# Designing a minibinder against SecB

The target is preprotein translocase subunit SecB from Lactobacillales.

Target sequence: MVAIKFENYIVNNIDYTRNDEYENEEGNIAIDPNFSAKIYYANTRAVVEINVEINKNQDNAPFALEVTISGFFELDDVKFEKNDNMSEFKQMLSSNALAILYPYVRNMVSDITLKSNEFPALTLPVMNFVNLVQKEGKVEFIDMSGDME

Starting binder sequence: MSRFEQVEEAMEDVEVGKILVVPFTNPDFPDYKLQVGASKDEDGNVVILSAAVKGKNGVVANWVNGEFIPSDDIEDDLLDYFIDAVDELLAEQ

Folding the sequences together gives this model.
């Protein structure tokens, strides 16, 4: 079993923009979070970048929010064999690293929206994380061991 | 129909992973709206994520991450209304 060790995270970007033209007088407000991740790995290290976009490119939304963070991980020796282990390695790395980082993203989204003082703070549900991990197009792996530019 | 049942009805066609903010009014507090944020869990059950009371000049109380965060100047009866509404929502979910 691959053991990963979380070292720290950083904030790459926070971008909040209020929609001054938003008009919703009495209706429900639909919020559609979109997640993606990039996982850079080489040797015994990985950098996991999570991006969340809320209401980006929506004409009738009260605000748009983008948050990007990067987590830094060290990987212990793996039990994975060479041919079949790359798929299991990627699954374990993404599942464990994203589970560690998601609470930080969730707290940042709720803190930023709370401070906007206009709408209820948004608490991102656990299902958005599950969807991120399960959907192949949302997690990109980038092998840095052969490309040290 | 209870507030939770109204949230469930509003959420009927909402996909798992989406969030809906549902507004409520109370004639006793005509200048304020109660706003309730909800989603669906992995089984499709409605989960209450957050709530706020919004007045003319912004939010005067929040419930987020299990914590009530009132503004310093919120009137006691409005705060009691907010706490009771949230507690009722959570009891039904």
């Amino acid at each position: 079993m691959v053991a990963i060790k979380f070292e720290n995270y950083i904030v790459n970007n926070i971008d909040y923009t209020r929609n001054d033209e938003y008009e919703n007088e009495e209706g429900n407000i639909a919020i559609d979070p979109n997640f993606s991740a990039k996982i850079y790995y080489a040797n015994t290290r990985a950098v996991v970048e999570i991006n969340v976009e809320i209401n980006k490119n929506q004409d009738n939304a009260p605000f748009a929010l983008e948050v990007t963070i990067s987590g830094f991980f060290e990987l212990d020796d793996v039990k994975f064999e060479k041919n079949d282990n790359m798929s299991e390695f990627k699954q374990m790395l993404s599942s464990n690293a994203l589970a560690i980082l998601y609470p930080y993203v969730r707290n940042m989204v709720s803190d930023i929206t709370l401070k906007s003082n206009e709408f209820p703070a948004l608490t991102l549900p656990v299902m958005n994380f599950v969807n991120l991990v399960q959907k192949e197009g949302k997690v990109e792996f980038i092998d840095m061991s052969g490309d040290m530019e | 129909m209870s507030r939770f049942e109204q949230v469930e009805e509003a959420m009927e066609d909402v996909e798992v992973g989406k969030i809906l903010v549902v507004p409520f009014t109370n004639p006793d507090f005509p200048d304020y709206k109660l706003q309730v944020g909800a989603s669906k869990d992995e089984d499709g059950n409605v989960v209450i994520l957050s709530a706020a009371v919004k007045g003319k000049n912004g939010v005067v109380a929040n419930w987020v991450n299990g914590e009530f965060i009132p503004s310093d100047d919120i009137e006691d009866d409005l705060l009691d209304y907010f706490i009771d509404a949230v507690d009722e929502l959570l009891a039904e979910q």

Every structure and binding effect here is a computer prediction, not a measurement.

## Trial 1

The binder's Ile19 pairs backbones with target Ile31 and packs against Ile31 and Pro125, while its Gln35 rests on target Pro120. Does changing Ile19 to Asn and Gln35 to Ile sacrifice binding strength?

Prediction: Yes, a great deal is sacrificed. Asn19 keeps the pairing and hydrogen-bonds to the target's Thr123 backbone but leaves Pro125, while Ile35 still meets Pro120. An amide may suit these greasy surroundings poorly, though either change could be responsible.

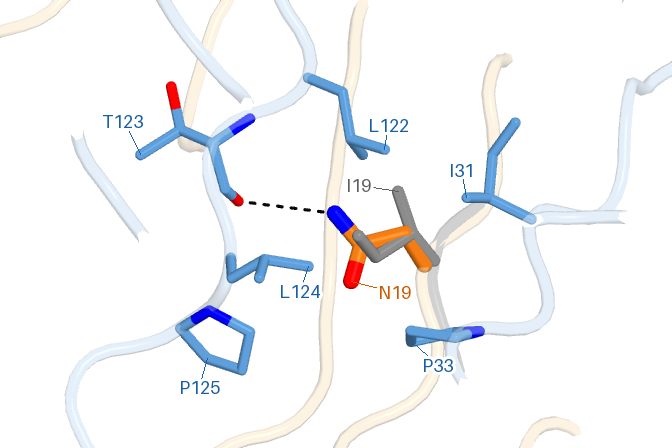
Ile19 to Asn near target Ile31, Thr123 and Pro125, with the old side chain gray, the new one orange and target residues blue. Throughout, dashed lines are the polar contacts of just the one model drawn; the text follows the consensus of the predictions, so the two can differ.

## Trial 2

Binder Lys18 forms a salt bridge with target Asp32, and binder Pro23 lies against Gly27 and Asn28. How would binding shift with Lys18 to Tyr and Pro23 to His?

Prediction: It would likely weaken sharply. Tyr18 touches Asp32 without a charge to pair with it, and His23 only grazes the target loop. Both losses may contribute.

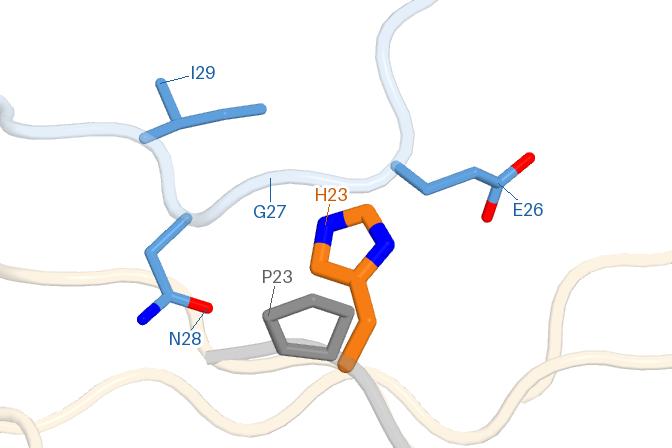
Pro23 to His beside target Glu26 through Ile29.

## Trial 3

Binder Val21 pairs backbones with target Ile29 and touches Ile29 and Pro120. Binder Ala52 also touches Pro120. Would you keep or drop a variant with Val21 to Ile and Ala52 to Gly?

Prediction: Keep it; binding improves, and it becomes the current lead. Ile21 packs on both Ile29 and Ile31, Gly52 hardly reaches Pro120, and binder Val59 now meets that proline. Trading bulk between positions may improve the fit, but neither change can be credited alone.

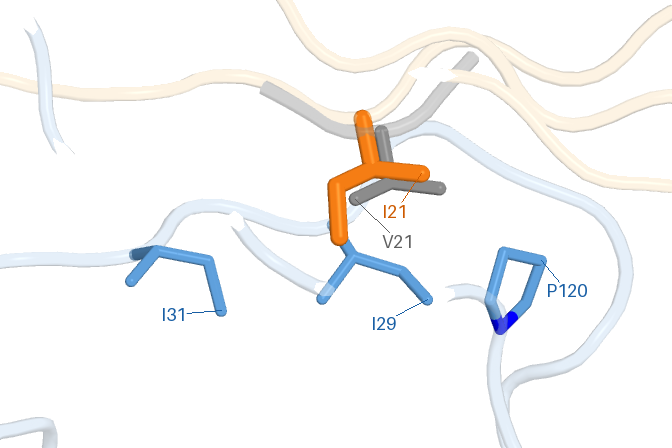
Val21 to Ile with target Ile29, Ile31 and Pro120.

## Trial 4

Binder Ile21 packs on target Ile29 and Ile31, whereas binder Asp84, in a helix, has no lasting target contact. What is the outcome of Ile21 to Val and Asp84 to Ser?

Prediction: Essentially unchanged binding, so the current lead stays. Val21 keeps the backbone pairing but loses the packing, and Ser84 remains off the interface. This suggests that isoleucine's extra carbon does not by itself explain the previous gain.

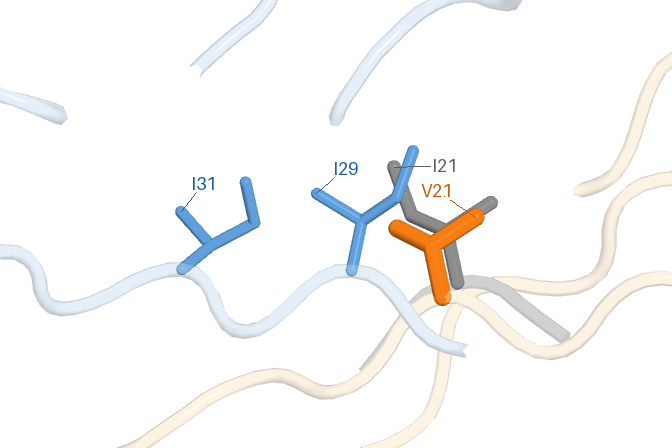
Ile21 to Val opposite target Ile29 and Ile31.

## Trial 5

Binder Lys18 pairs with target Asp32, and binder Asn62 touches Leu114 and hydrogen-bonds to the Ala121 backbone. Do Lys18 to Ile and Asn62 to His give stronger binding than the current lead?

Prediction: No, binding roughly matches it, and neither change is kept. The salt bridge disappears, while His62 retains asparagine's contacts and adds packing on Pro120 and Ala121. Either the bridge is dispensable or the ring makes up for it.

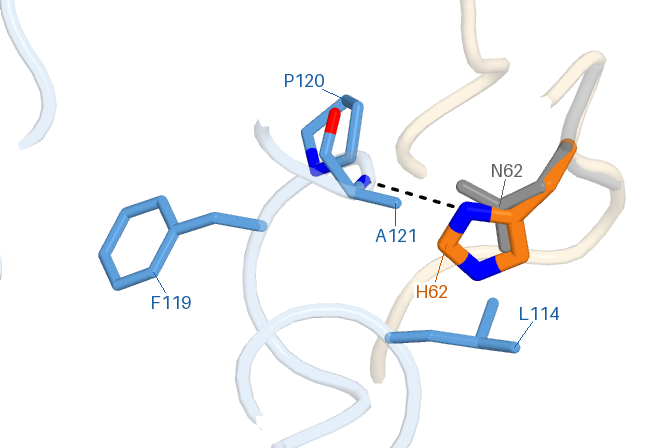
Asn62 to His near target Leu114, Pro120 and Ala121.

## Trial 6

Binder Ser39 touches target Pro125, and binder Asn65 skims Asn107, Ser110 and Thr123. Do Ser39 to Ile and Asn65 to Tyr cost binding strength?

Prediction: Yes, strength is lost. Ile39 still meets Pro125, and Tyr65 packs on Arg106, Asn107, Ser110 and Thr123, hydrogen-bonding to Asn107. However, binder Ile19 loses touch with target Leu122 and Pro125, so the added bulk may displace better packing.

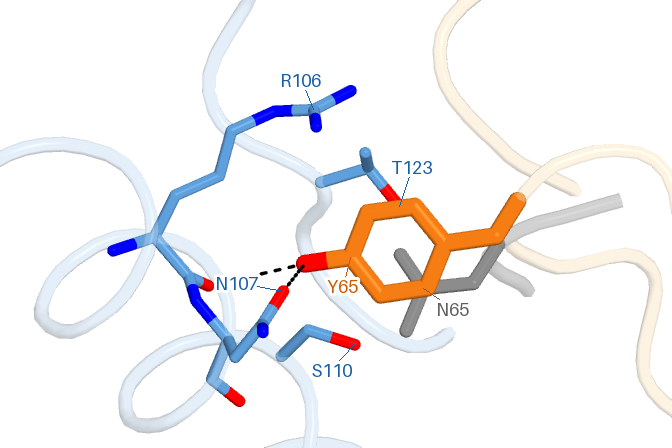
Asn65 to Tyr with target Arg106, Asn107, Ser110 and Thr123.

## Trial 7

In the current lead, Ile19 sits among target Ile31, Leu122, Leu124 and Pro125, and Leu20 lies on target Asn28 and Ala30. How would binding respond to Ile19 to Lys and Leu20 to Tyr?

Prediction: It would likely be far weaker. No reliable bound arrangement emerges, so new contacts cannot be read. A charge in this hydrophobic patch is a plausible cause, though tyrosine may contribute.

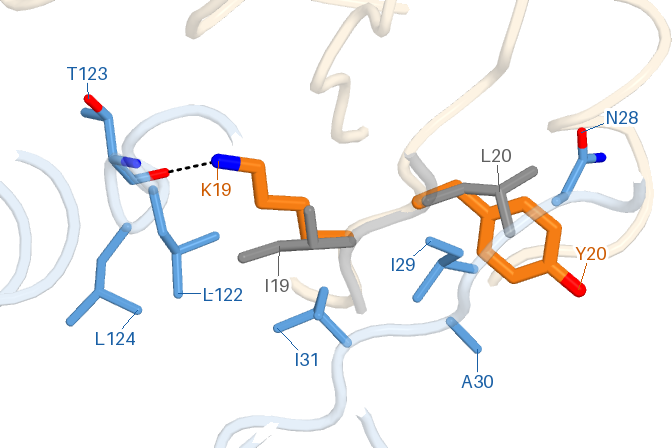
Ile19 to Lys and Leu20 to Tyr near target Asn28 through Ile31 and Leu122 through Leu124.

## Trial 8

Binder Ile21 contacts target Ile29 and Ile31, while binder Ala51 only brushes Pro120. Would you keep or drop Ile21 to His with Ala51 to Trp?

Prediction: Drop it; binding suffers. His21 retains only the backbone pairing, Trp51 finds no stable partner, and binder Ser50 loses its hydrogen bond to target Ala121. Valine lost the same packing at little cost, so histidine's polarity or tryptophan's bulk is the likelier problem.

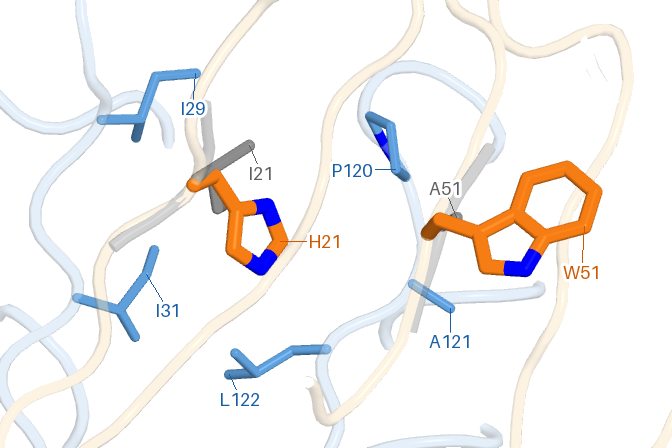
Ile21 to His and Ala51 to Trp with target Ile29, Ile31 and Pro120 through Leu122.

## Trial 9

Binder Ala10 lightly touches target Asn28, and binder Ile19 occupies the patch around Ile31. How would you characterise binding after Ala10 to Leu and Ile19 to Phe?

Prediction: Severely impaired binding. Leu10 adds no real contact, and Phe19 holds Ile31 but loses Leu122, Leu124 and Pro125. Shape probably matters here as well as hydrophobicity, although Leu10 could also disturb the binder's helix packing.

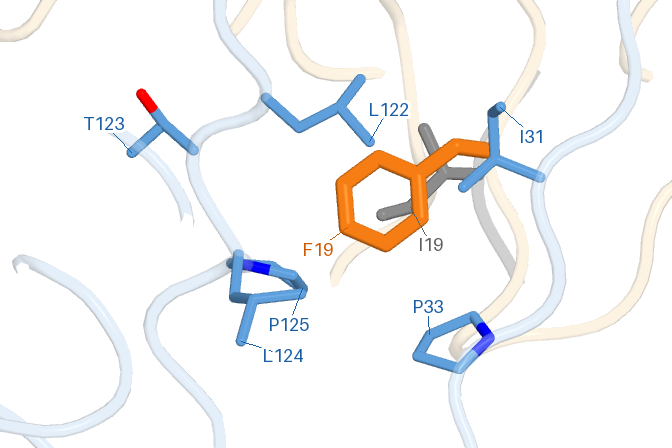
Ile19 to Phe near target Ile31, Leu122, Leu124 and Pro125.

## Trial 10

Binder Glu42 hydrogen-bonds to target Asn128, and binder Leu49 packs on Thr123 and Pro125. Do Glu42 to Met and Leu49 to Gly outperform the current lead?

Prediction: No, binding is about equal, and the lead stands. Met42 packs on Met127 and Asn128, while Gly49 hydrogen-bonds through its backbone to Thr123. The exchanges of packing and hydrogen bonding may balance out.

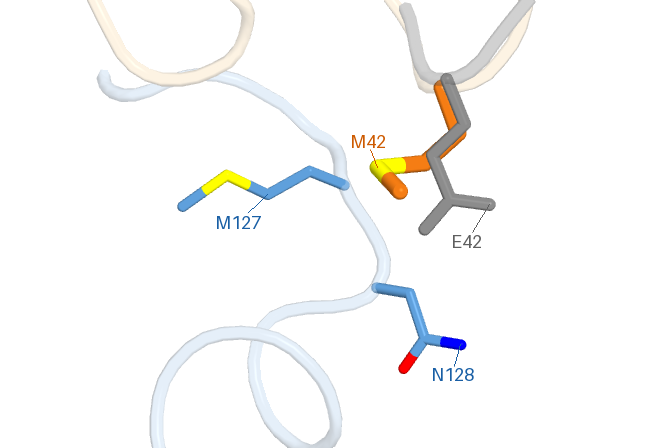
Glu42 to Met beside target Met127 and Asn128.

## Trial 11

Binder Ile21 lies against target Ile29 and Ile31, and binder Pro23 against Gly27 and Asn28. Do Ile21 to Met and Pro23 to Asn give up binding strength?

Prediction: No, strength is preserved, though with no gain the lead stays. Met21 still pairs with and packs on Ile29, and Asn23 hydrogen-bonds to Gly27 and Asn28. Another nonpolar chain seems acceptable at 21, and polar bonds may substitute for proline's packing.

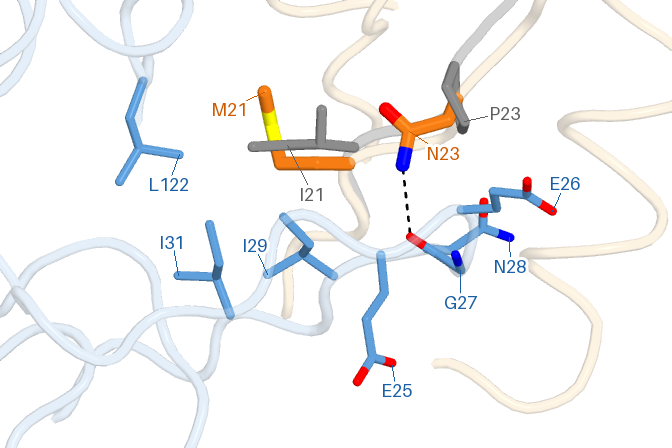
Ile21 to Met and Pro23 to Asn along target Glu25 through Ile31.

## Trial 12

Binder Ile19 touches target Ile31, Leu122, Leu124 and Pro125, and binder Val64 rests on Ala121. How would binding shift with Ile19 to Lys and Val64 to Ile?

Prediction: It would probably weaken greatly. Ile64 keeps its contact, while Lys19 hydrogen-bonds to the Thr123 backbone but loses Leu124 and Pro125. Lysine has now accompanied a large loss with different partners, which points to position 19.

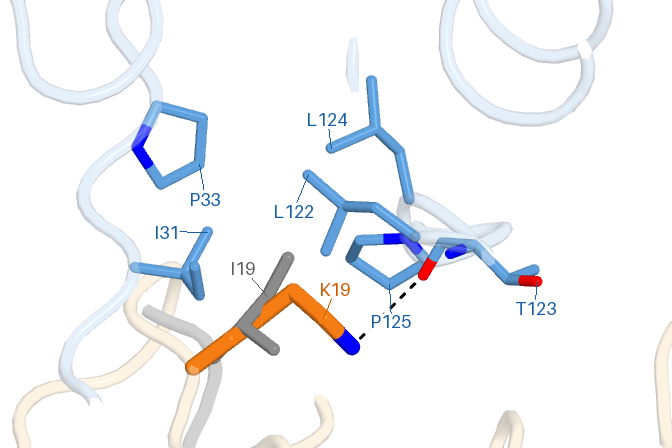
Ile19 to Lys with target Ile31, Pro33 and Leu122 through Pro125.

## Trial 13

Binder Ser50 hydrogen-bonds to the backbone of target Ala121, while binder Trp63 makes no consistent target contact. Would you keep or drop Ser50 to Phe with Trp63 to Phe?

Prediction: Keep it; binding improves, making this the current lead. Phe50 spreads across Pro120, Ala121, Leu122 and Thr123, while Phe63 just grazes Ala121. Binder Leu49 and Val59 gain backbone hydrogen bonds to target Thr123 and Asn117, and Ile19 trades its contacts around Leu124 for Pro33. Covering this largely nonpolar loop may help, though Phe63's share is unknown.

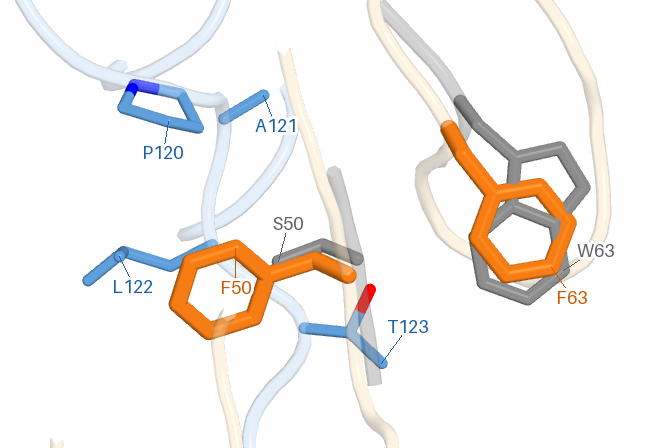
Ser50 to Phe with target Pro120 through Thr123.

## Trial 14

Binder Gln35 touches target Pro120, and binder Phe50 covers Pro120 through Thr123. What is the outcome of Gln35 to Tyr and Phe50 to Thr?

Prediction: Little change in binding, so the lead is retained. Thr50 restores the hydrogen bond to Ala121 and touches Thr123, Tyr35 packs on Phe119 and Pro120, and binder Ile19 regains its earlier contacts. Phe50 is apparently replaceable, perhaps because another ring now covers part of the loop.

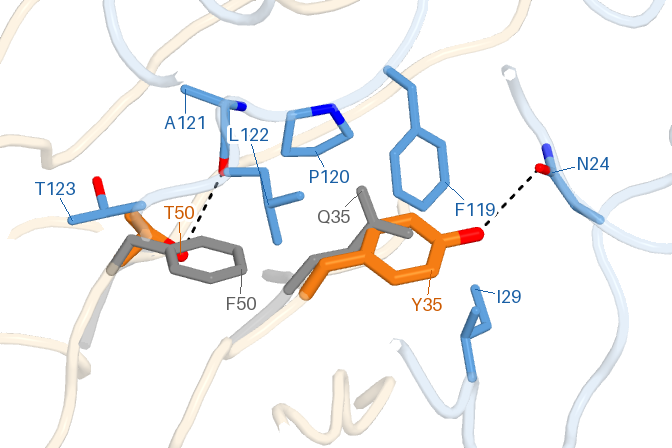
Phe50 to Thr and Gln35 to Tyr near target Phe119 through Thr123.

## Trial 15

Binder Lys18 makes its salt bridge to target Asp32, and binder Ile21 packs on Ile29 and Ile31. Do Lys18 to Ser and Ile21 to Asn bring stronger binding than the current lead?

Prediction: No, binding weakens. Ser18 offers Asp32 a hydrogen bond instead, and Asn21 touches Ile29 and Phe119 but leaves Ile31. Since trial 5 tolerated losing the bridge, a polar group at 21 is the likelier cause.

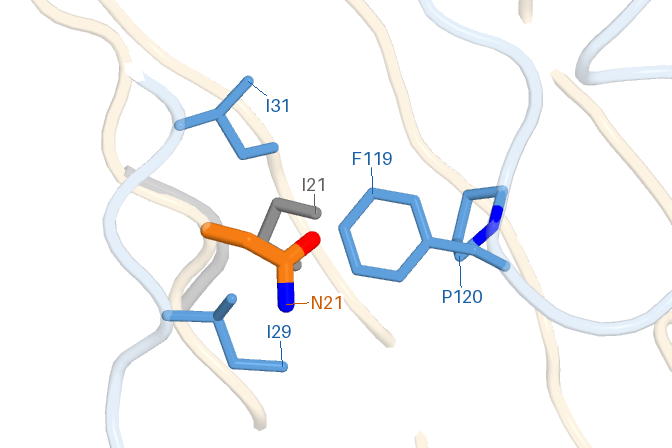
Ile21 to Asn among target Ile29, Ile31 and Phe119.

## Trial 16

Binder Glu42 now only skims target Asn128 and Asn131, while binder Phe50 lies across Pro120 through Thr123. Do Glu42 to Lys and Phe50 to Tyr sacrifice binding strength?

Prediction: Yes, heavily. Lys42 has no steady partner, Tyr50 touches the same residues as phenylalanine, and binder Leu49 loses its hydrogen bond to target Thr123. These contacts hardly explain so large a drop; the added hydroxyl or the reversed charge could be responsible.

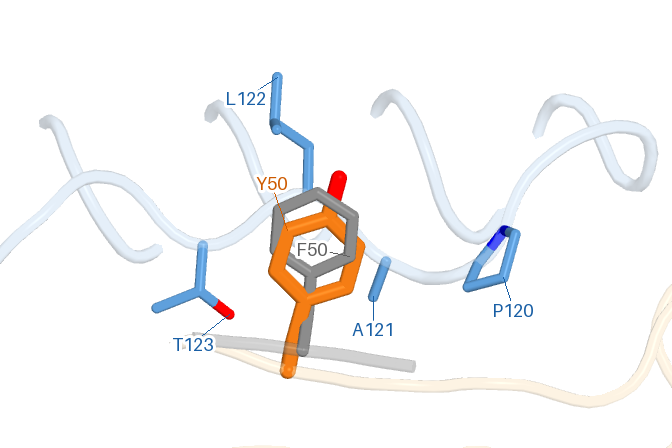
Phe50 to Tyr with target Pro120 through Thr123.

## Trial 17

Binder Val22, in the pairing strand, brushes target Asn28, and binder Gly58, in a loop, brushes Asn117. How would binding shift with Val22 to His and Gly58 to Gln?

Prediction: It would likely weaken drastically. The variant yields no trustworthy complex, so contacts offer no explanation. Valine favors strands and glycine permits tight turns, so either change might distort the binder itself.

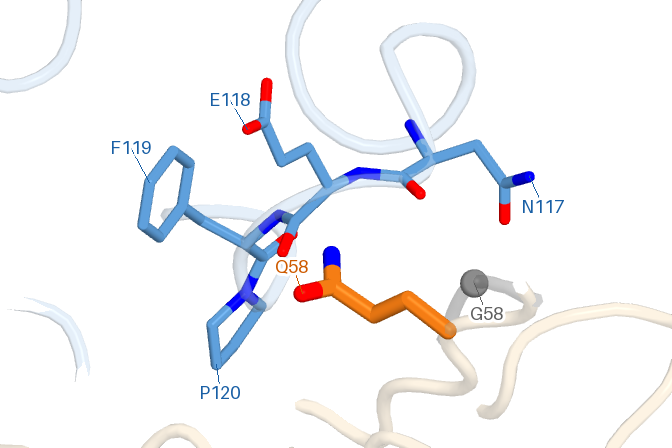
Gly58 to Gln, overlaid on the current lead's pose, near target Asn117 through Pro120.

## The final design

The best design comes from trial 13 and carries Val21 to Ile, Ser50 to Phe, Ala52 to Gly and Trp63 to Phe. It is predicted to bind far better than the start, with a confidently modelled interface.

Final sequence: MSRFEQVEEAMEDVEVGKILIVPFTNPDFPDYKLQVGASKDEDGNVVILFAGVKGKNGVVANFVNGEFIPSDDIEDDLLDYFIDAVDELLAEQ

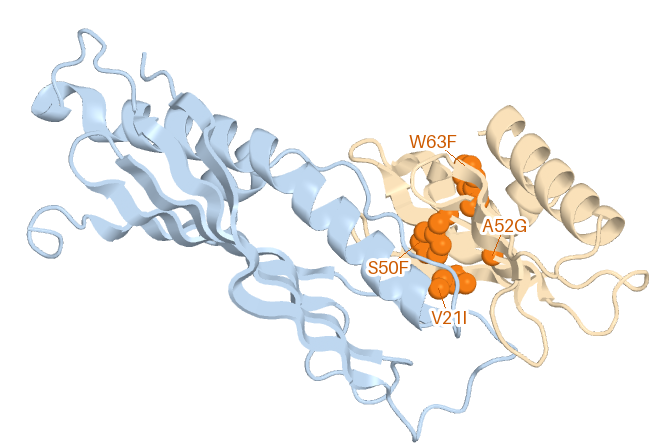
The whole final complex, with the target pale blue, the binder pale orange and side chains that differ from the start as orange spheres.

## What this target wants

The predictions favor a binder strand that pairs with target Ile29 and Ile31 through positions 21 and 19. Position 19 appears to want isoleucine, while 21 accepts isoleucine, valine or methionine.

They also favor covering the target loop from Asn117 to Thr123. Phe50 does this alongside Val59, Asn62 and Val64, and Thr50 with Tyr35 is a comparable alternative. The binder's edges look more forgiving, since Lys18, Pro23, Glu42 and Leu49 could each be replaced in some combination without predicted loss.

The predictions disfavor Asn, Lys or Phe at 19, His or Asn at 21, and Tyr50 with Lys42. Enlarging lightly touching residues, as at 22, 51, 58 and 65, also accompanied weaker predicted binding. Because every change came with a partner, these preferences remain inferences.